Engineer: What are we starting with, and how does the binder sit?
The target, single-stranded DNA-binding protein: MLNKVILIGRLGKDPEVRYTPNSEAVCNFSVATSESWKDQNGQRQERTEWHNITMYRKLAEIAGQYLKKGSQVYLEGKIQTRKYTDKNGIERTAYDIIVNEMKMLGGNDGQQAQSARNGAPPAPPKAKQTAPAQPREDIDDDIPF
The starting minibinder, 63 residues long: SLTDELVELAQAFLERIKDSEDADERFNAFSRHIQRNQYTLSMRELVEAAREFIEEYDRERAQ

The two are predicted to dock like this:
């Protein structure tokens, strides 16, 4: 079974980057995708879906450095499910997207002082210690849901 | 690569719609088109679907 997801959307807020004790970057943020339609009453409806994004290491640093609220991105990653109990005691499932590849699509239209062009060649990290687990949840980020 | 081609098409579409009043809606429609089709199409087919989406947009605008 293939576990791969493509997401094309835009950030709802500035990303937040933190560092583990091993100095590896972790970036967590939400991406909003919006749908618009007219309902049976002819009224315009809009639904925003939130997608929980996690990035690590170099990709996380790039995201924190170049992405901001409203940035349009292509994301490719895998879905991980996470179970939690909501405030009413009901078990729920959240979906996190662990991103392996991110591309900026629109260069942050508006008043972009520096374009996030691809100026540096890719430099994959060479040796990495294991830093798979992050002990925090997305509580300090405000919402992501 | 096929991923690079898809990204280039998305970037080209964003450039095409940047001056349109409905750019946000057009971007959302493109995004949904790709995301809903990724479950049944290969990457090559997704690239073709993206290209066809853009061609239809161009035809609607050409009058």
């Amino acid at each position: 079974m293939l576990n791969k997801v493509i997401l094309i959307g835009r950030l709802g807020k500035d990303p937040e980057v933190r560092y583990t004790p091993n100095s590896e970057a972790v970036c967590n943020f939400s991406v909003a995708t919006s749908e618009s339609w007219k309902d049976q009453n002819g009224q315009r409806q809009e639904r925003t879906e939130w997608h929980n994004i996690t990035m690590y290491r170099k990709l996380a640093e790039i995201a924190g450095q170049y992405l901001k609220k409203g940035s349009q991105v292509y994301l490719e990653g895998k879905i991980q499910t996470r179970k939690y109990t909501d405030k009413n005691g009901i078990e729920r499932t959240a979906y996190d997207i662990i991103v392996n590849e991110m591309k900026m699509l629109g260069g942050n239209d508006g008043q972009q002082a520096q374009s996030a062009r691809n100026g540096a060649p890719p430099a994959p990290p060479k040796a990495k210690q294991t830093a798979p687990a992050q002990p925090r949840e997305d509580i300090d980020d405000d919402i992501p849901f | 690569s096929l991923t690079d081609e898809l990204v280039e098409l998305a970037q080209a579409f964003l450039e095409r719609i940047k001056d349109s009043e409905d750019a946000d809606e057009r971007f959302n429609a493109f995004s949904r088109h790709i995301q809903r089709n990724q479950y049944t199409l290969s990457m090559r087919e997704l690239v073709e679907a993206a290209r066809e989406f853009i061609e239809e947009y161009d035809r609607e605008r050409a009058q």

Analyst: The structures here are computed models, and every binding outcome is predicted from them rather than measured. The binder lays two helices across the target's strands. Its first helix covers the target's Tyr74, Lys103 and Leu105. Its second runs along the target strand from Ile6 to Arg10 and reaches the target's Ser34 and Glu35.

Engineer: Will the target be bound less tightly after mutating the binder's asparagine 28 to aspartate?

Analyst: Yes, less tightly, by prediction. On the second helix, Asn28 hydrogen-bonds to the target's Arg10 and rests against its Ser34. Aspartate makes a salt bridge with Arg10 but loses Ser34, which the binder's Arg32 picks up. The bridge may not repay the cost of drawing a charge out of water. The starting design stays.

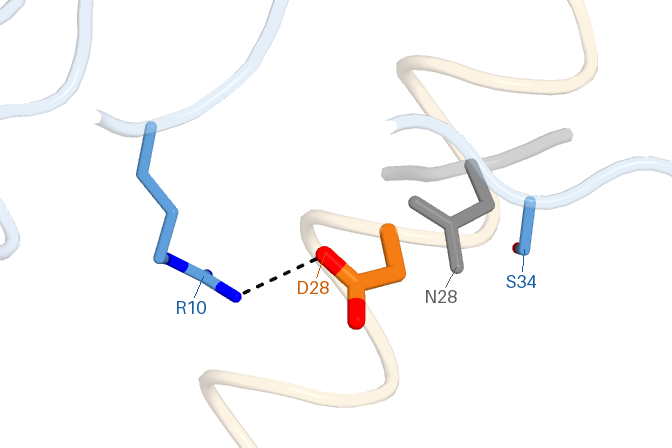
Asparagine 28 to aspartate, with the old side chain gray, the new one orange, and the target's Arg10 and Ser34 blue. These views use one predicted model apiece and draw its polar contacts as dashes; the text counts only contacts that most of the models share.

Engineer: What is your best estimate for phenylalanine 27 to isoleucine with isoleucine 34 to alanine: does that strengthen, weaken or preserve binding?

Analyst: Weakens it greatly, by this estimate. The binder's Phe27 covers the target's Ile8, Gly9, Arg10 and Gln72, and the binder's Ile34 also meets Ile8. The variant has no reliable placement. Shrinking both probably strips a hydrophobic patch, though their effects cannot be separated.

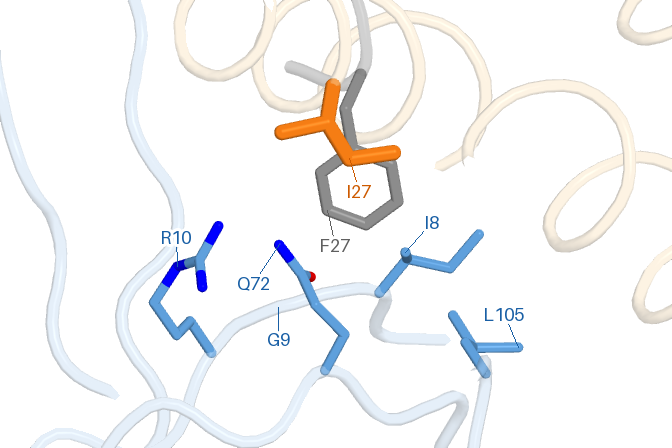
Phenylalanine 27 to isoleucine, beside the target's Ile8, Arg10, Gln72 and Leu105.

Engineer: What would you expect from glutamine 11 to phenylalanine?

Analyst: Expect much weaker binding. On the first helix, Gln11 hydrogen-bonds to the backbone of the target's Met104 and leans on its Leu105. The ring still touches Leu105 but cannot make that bond, a likely cause of the drop. The binder's Leu14 also loses the target's Gln72.

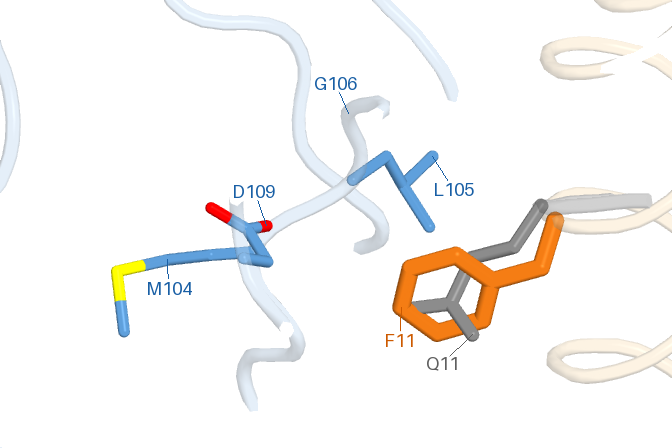
Glutamine 11 to phenylalanine, near the target's Met104, Leu105 and Gly106.

Engineer: Take alanine 10 to threonine, glutamine 11 to asparagine, glutamate 25 to lysine and phenylalanine 27 to glutamine. Is that variant going to bind worse?

Analyst: Yes, worse in the model. Thr10 adds contact with the target's Ile8, and Asn11 bonds to the target backbone at Gly106 instead of Met104. Lys25 replaces a salt bridge to the target's Arg44 with a like charge, and Gln27 trades broad ring packing for a hydrogen bond to the target's Gln72. Any of these could contribute.

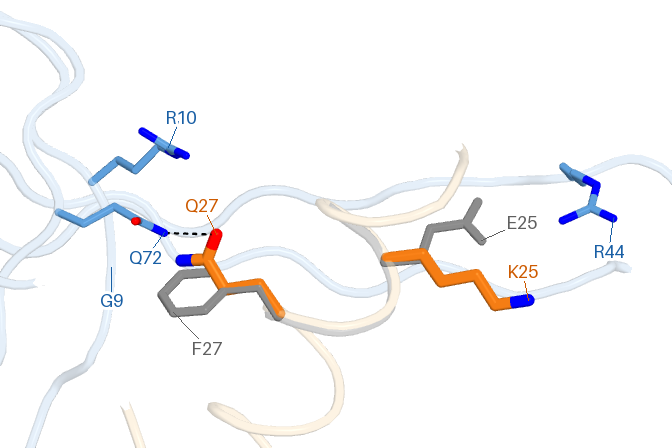
Phenylalanine 27 to glutamine and glutamate 25 to lysine near the target's Arg44 and Gln72, with the old binder laid onto the new pose.

Engineer: Does glutamine 38 to asparagine leave affinity intact?

Analyst: No, predicted affinity drops. Both side chains hydrogen-bond to the backbone of the target's Ile6, but only glutamine also packs against that residue, so its extra length appears useful.

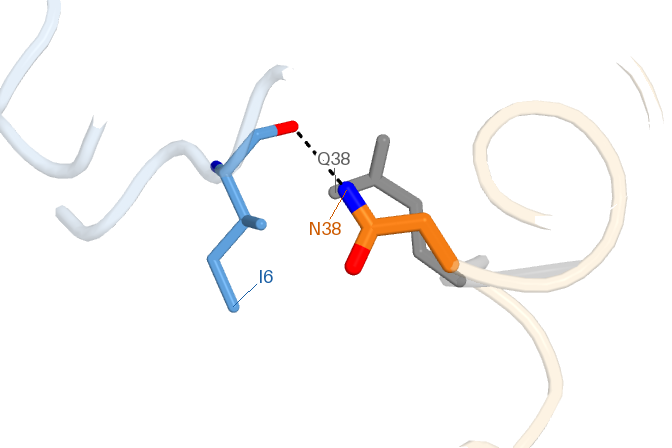
Glutamine 38 to asparagine at the target's Ile6, with the old binder laid onto the new pose.

Engineer: Will the target be held less tightly after threonine 3 to histidine and serine 31 to asparagine?

Analyst: Yes, far less tightly, the model predicts. Thr3 touches the target's Tyr74 and bonds to its Glu76, while Ser31 sits against the target's Ile8 and bonds to its backbone. Both replacements are larger, so crowding is possible, but there is no dependable complex to show it.

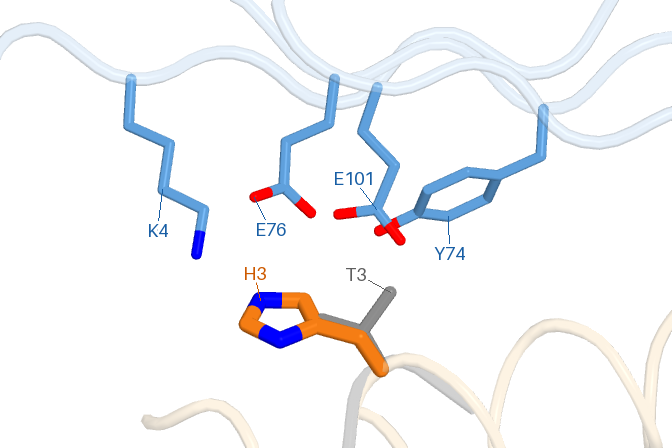
Threonine 3 to histidine, laid onto the earlier pose near the target's Tyr74, Glu76 and Glu101.

Engineer: Would you estimate that serine 31 to alanine strengthens, weakens or preserves binding?

Analyst: Strengthens, by this estimate. Alanine gives up the hydrogen bond but stays against the target's Ile8, and the binder's Gln35 now packs there too. A small nonpolar group seems to suit this hydrophobic spot better than a hydroxyl. This becomes the best design so far.

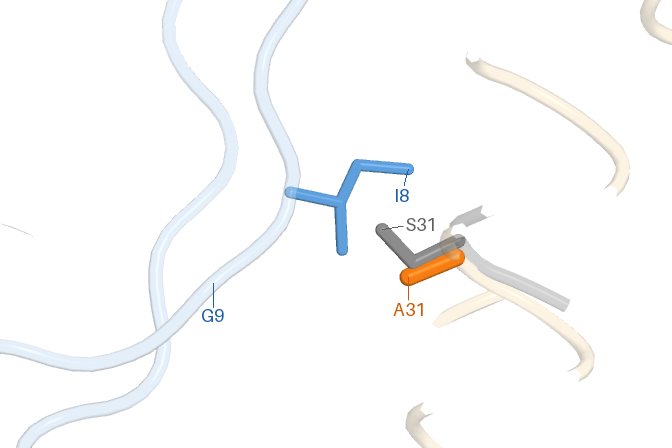
Serine 31 to alanine, beside the target's Ile8 and Gly9.

Engineer: What would you expect if that design took asparagine 28 to histidine and alanine 31 to tyrosine?

Analyst: Expect far weaker binding. Asn28 rests on the target's Ser34 and Ala31 on its Ile8, and the variant finds no convincing fit. Tyrosine may be too bulky so near the strand, though histidine could share the blame.

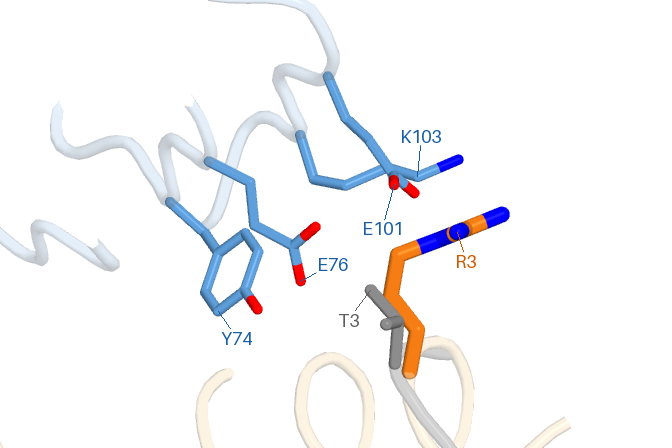
Threonine 3 to arginine, laid onto the earlier pose near the target's Tyr74, Glu76 and Glu101.

Engineer: That round has one before it, threonine 3 to arginine with glutamine 35 to leucine, also on the Ala31 design. Is that variant going to bind worse?

Analyst: Yes, far worse, by prediction. Beforehand, Thr3 touches the target's Tyr74, while Gln35 packs against its Leu7 and Ile8 and bonds to the Ile8 backbone. Leucine cannot make that bond, but without a trustworthy pose neither mutation can be singled out. Neither this pair nor the pair at positions 28 and 31 that follows it is kept.

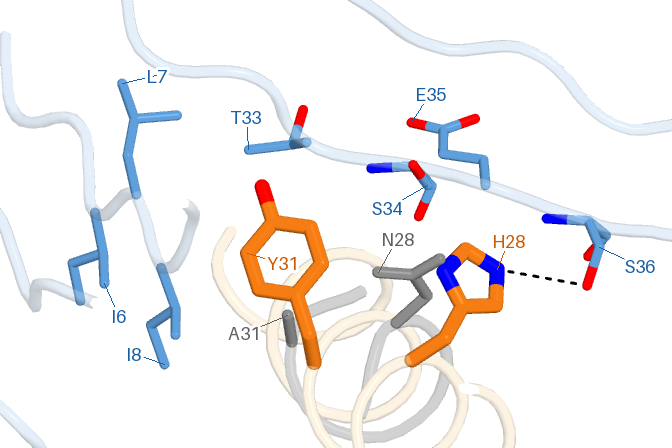
Asparagine 28 to histidine and alanine 31 to tyrosine, near the target's Ile8, Thr33 and Ser34.

Engineer: Do serine 20 to aspartate and threonine 40 to aspartate leave affinity intact?

Analyst: Yes, predicted affinity is about the same. Both sit in binder loops with no lasting target contact before or after. The binder's Gln35 loses its packing against the target's Ile8, at no evident cost. The pair is not carried forward.

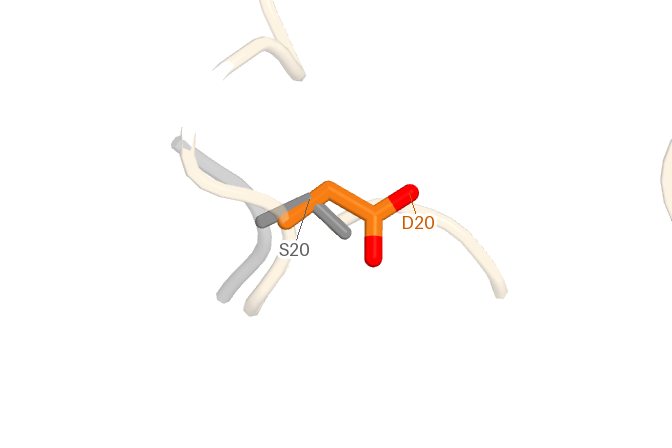
Serine 20 to aspartate, with no target residue close enough to draw.

Engineer: Will the target be bound less tightly after phenylalanine 27 to tryptophan?

Analyst: Yes, much less tightly in the prediction. Phe27 nestles among the target's Ile8, Gln72 and Leu105, and with tryptophan the binder cannot be placed with confidence. Being aromatic is apparently not enough, and the site probably needs the smaller ring's shape.

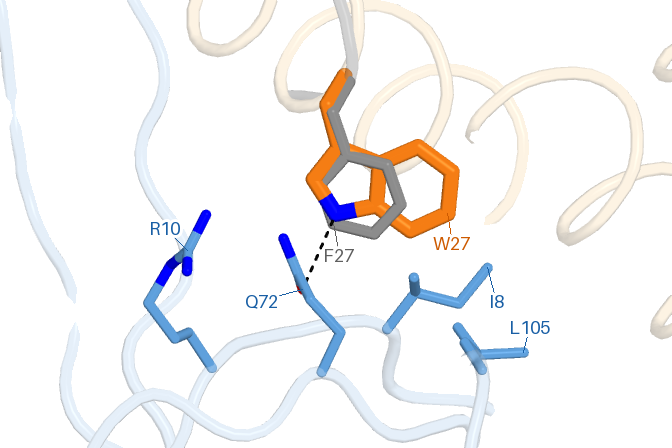
Phenylalanine 27 to tryptophan, among the target's Ile8, Arg10, Gln72 and Leu105.

Engineer: Does threonine 3 to arginine with serine 20 to aspartate strengthen, weaken or preserve binding?

Analyst: Strengthens, by this estimate. Arg3 keeps contact with the target's Tyr74 and forms salt bridges to its Glu76 and Glu101. The binder's Asp4 also no longer sits close to the like charge of Glu101. Asp20 makes no steady contact, so the visible gain lies around the arginine, though neither mutation is tried alone. Both join the best design so far.

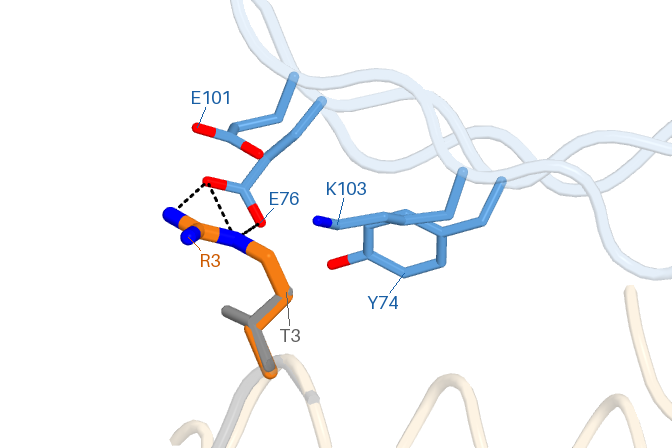
Threonine 3 to arginine, beside the target's Tyr74, Glu76, Glu101 and Lys103.

Engineer: What would you expect from glutamate 60 to arginine?

Analyst: Expect roughly unchanged binding. On the third helix, neither side chain engages the target, which is probably why reversing the charge matters so little. Glu60 stays.

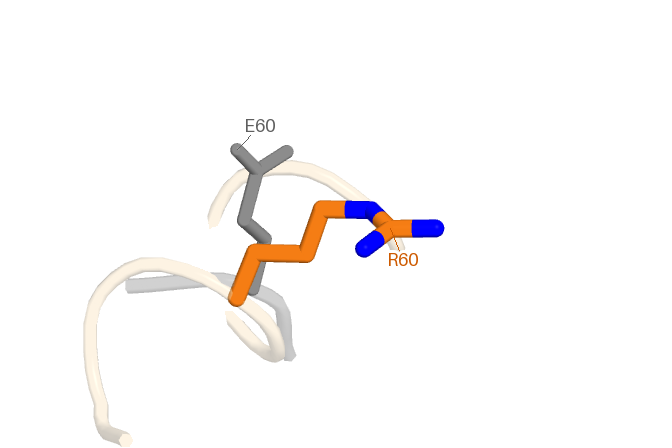
Glutamate 60 to arginine, with no target residue close enough to draw.

Engineer: Is the glutamine 35 to isoleucine variant going to bind worse?

Analyst: No, about equally, by prediction. Isoleucine keeps the target's Leu7 and gains its Thr33, but loses the packing and backbone bond at Ile8. The binder's Arg32 gains the target's Ser34 and Ser36, while salt bridges to the target's Glu35 and Arg44 disappear. Gains and losses seem to cancel, and the mutation is not kept in this round.

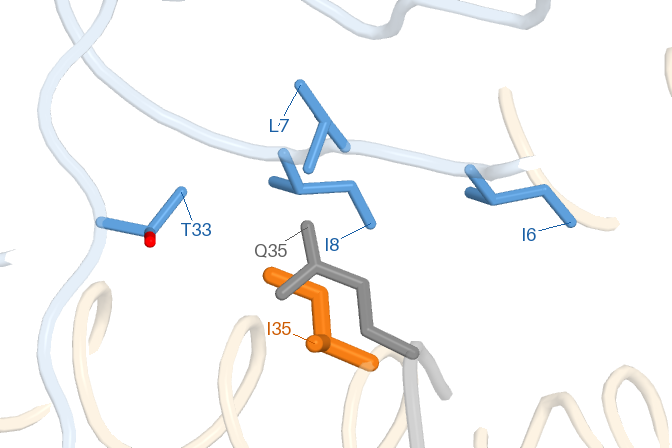
Glutamine 35 to isoleucine, near the target's Ile6, Leu7, Ile8 and Thr33.

Engineer: Is affinity intact after glutamate 8 to alanine, asparagine 28 to aspartate, histidine 33 to methionine and glutamine 35 to isoleucine together?

Analyst: Predicted affinity actually increases. Asp28 forms a salt bridge to the target's Arg10 and this time keeps its Ser34, while Ile35 meets the target's Leu7 and Thr33. The binder's Asp24 adds a backbone hydrogen bond to Arg10, though its Leu6 leaves the target's Tyr74. Ala8 and Met33 have no steady target contact. Alone, Asp28 is unfavorable in the starting design and Ile35 is neutral, so context seems to matter and no single mutation earns the credit. All four are carried forward.

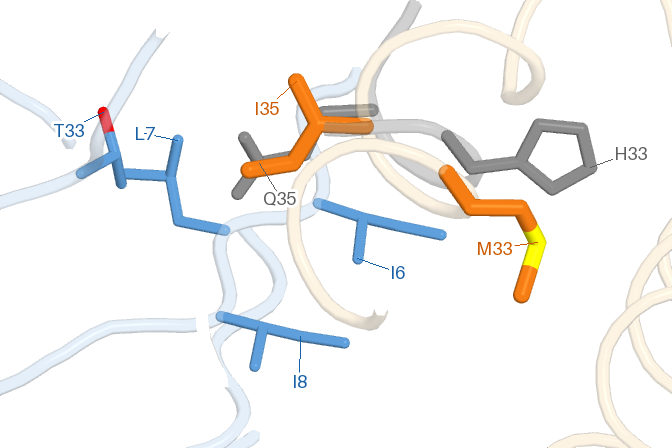
Glutamine 35 to isoleucine and histidine 33 to methionine, with the target's Leu7, Ile8 and Thr33.

Engineer: Will the target be bound less tightly after isoleucine 35 to valine?

Analyst: Yes, far less tightly, as modelled. Valine touches the target's Leu7 but no longer reaches its Thr33. The binder's Asp28 also loses the target's Ser34, and its Arg32 and Arg36 lose the target's Ser36. One missing carbon may loosen this whole stretch, and Ile35 stays.

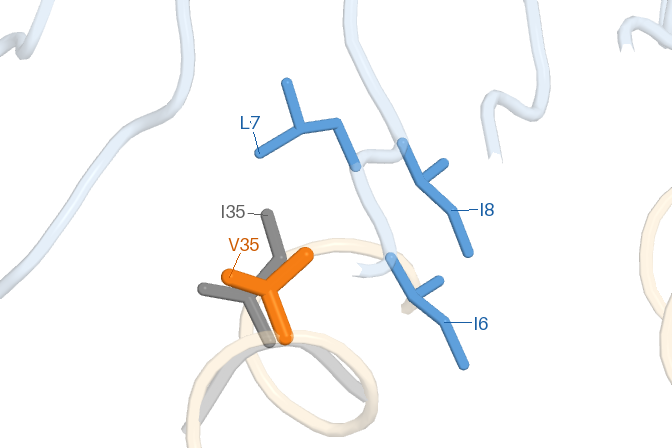
Isoleucine 35 to valine near the target's Ile6, Leu7 and Ile8, with the old binder laid onto the new pose.

Engineer: What is your estimate for arginine 3 to asparagine, leucine 14 to threonine, arginine 36 to asparagine and methionine 43 to tryptophan?

Analyst: They weaken binding greatly, by this estimate. Arg3 bridges to the target's Glu76 and Glu101, Leu14 lies against its Gln72 and Leu105, and Arg36 bonds to its Ser36 backbone. Met43, on the third helix, only grazes the target. Shorter side chains may lose their partners and tryptophan may crowd, but no reliable complex emerges to settle it.

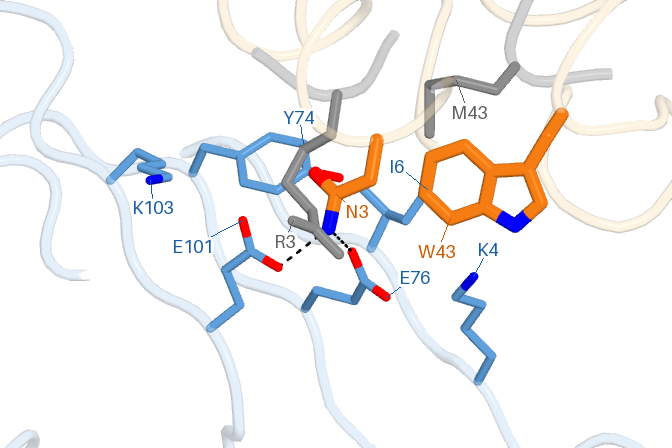
Arginine 3 to asparagine and methionine 43 to tryptophan, near the target's Lys4, Ile6, Tyr74, Glu76 and Glu101.

Engineer: Which design comes out best overall?

Analyst: The one from round fifteen, predicted to bind far better than the start, with a confidently modelled interface. It carries Arg3, Ala8, Asp20, Asp28, Ala31, Met33 and Ile35.
Its sequence: SLRDELVALAQAFLERIKDDEDADERFDAFARMIIRNQYTLSMRELVEAAREFIEEYDRERAQ

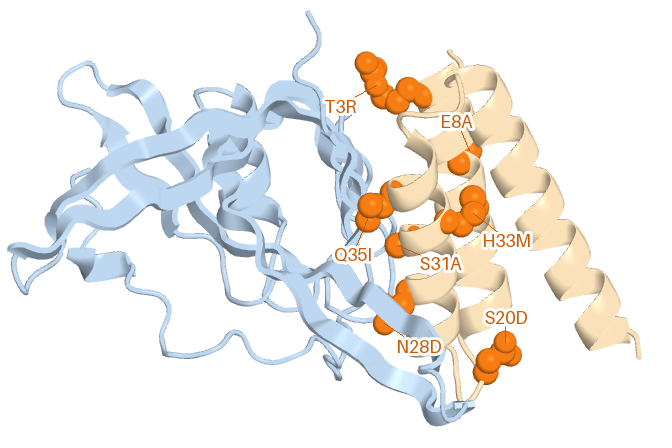
The final complex, with the target pale blue, the binder pale orange and the side chains that differ from the start as orange spheres.

Engineer: So what does this target want from a binder?

Analyst: The predictions favor a closely fitted hydrophobic center: the binder's Phe27, a small Ala31 and Ile34 around the target's Ile8, with Ile35 long enough to reach the target's Thr33. Alongside, the binder's Val7, Ala10 and Leu14 cover the target's Tyr74 and Leu105.

Around that center, they favor glutamines at binder positions 11 and 38, which both pack and hydrogen-bond to the target backbone. The best design also matches charges, with Arg3 facing the target's Glu76 and Glu101, and Asp24 and Asp28 facing its Arg10, although Asp28 is favored only in combination.

They argue against tryptophan at binder position 27, phenylalanine at 11, valine at 35 and asparagine at 38. Losing the ring at 27 or adding bulk at 31 also looks risky, though that evidence comes from combined mutations. The changes tried at 20, 40 and 60, away from the interface, show little predicted effect when nothing else changes.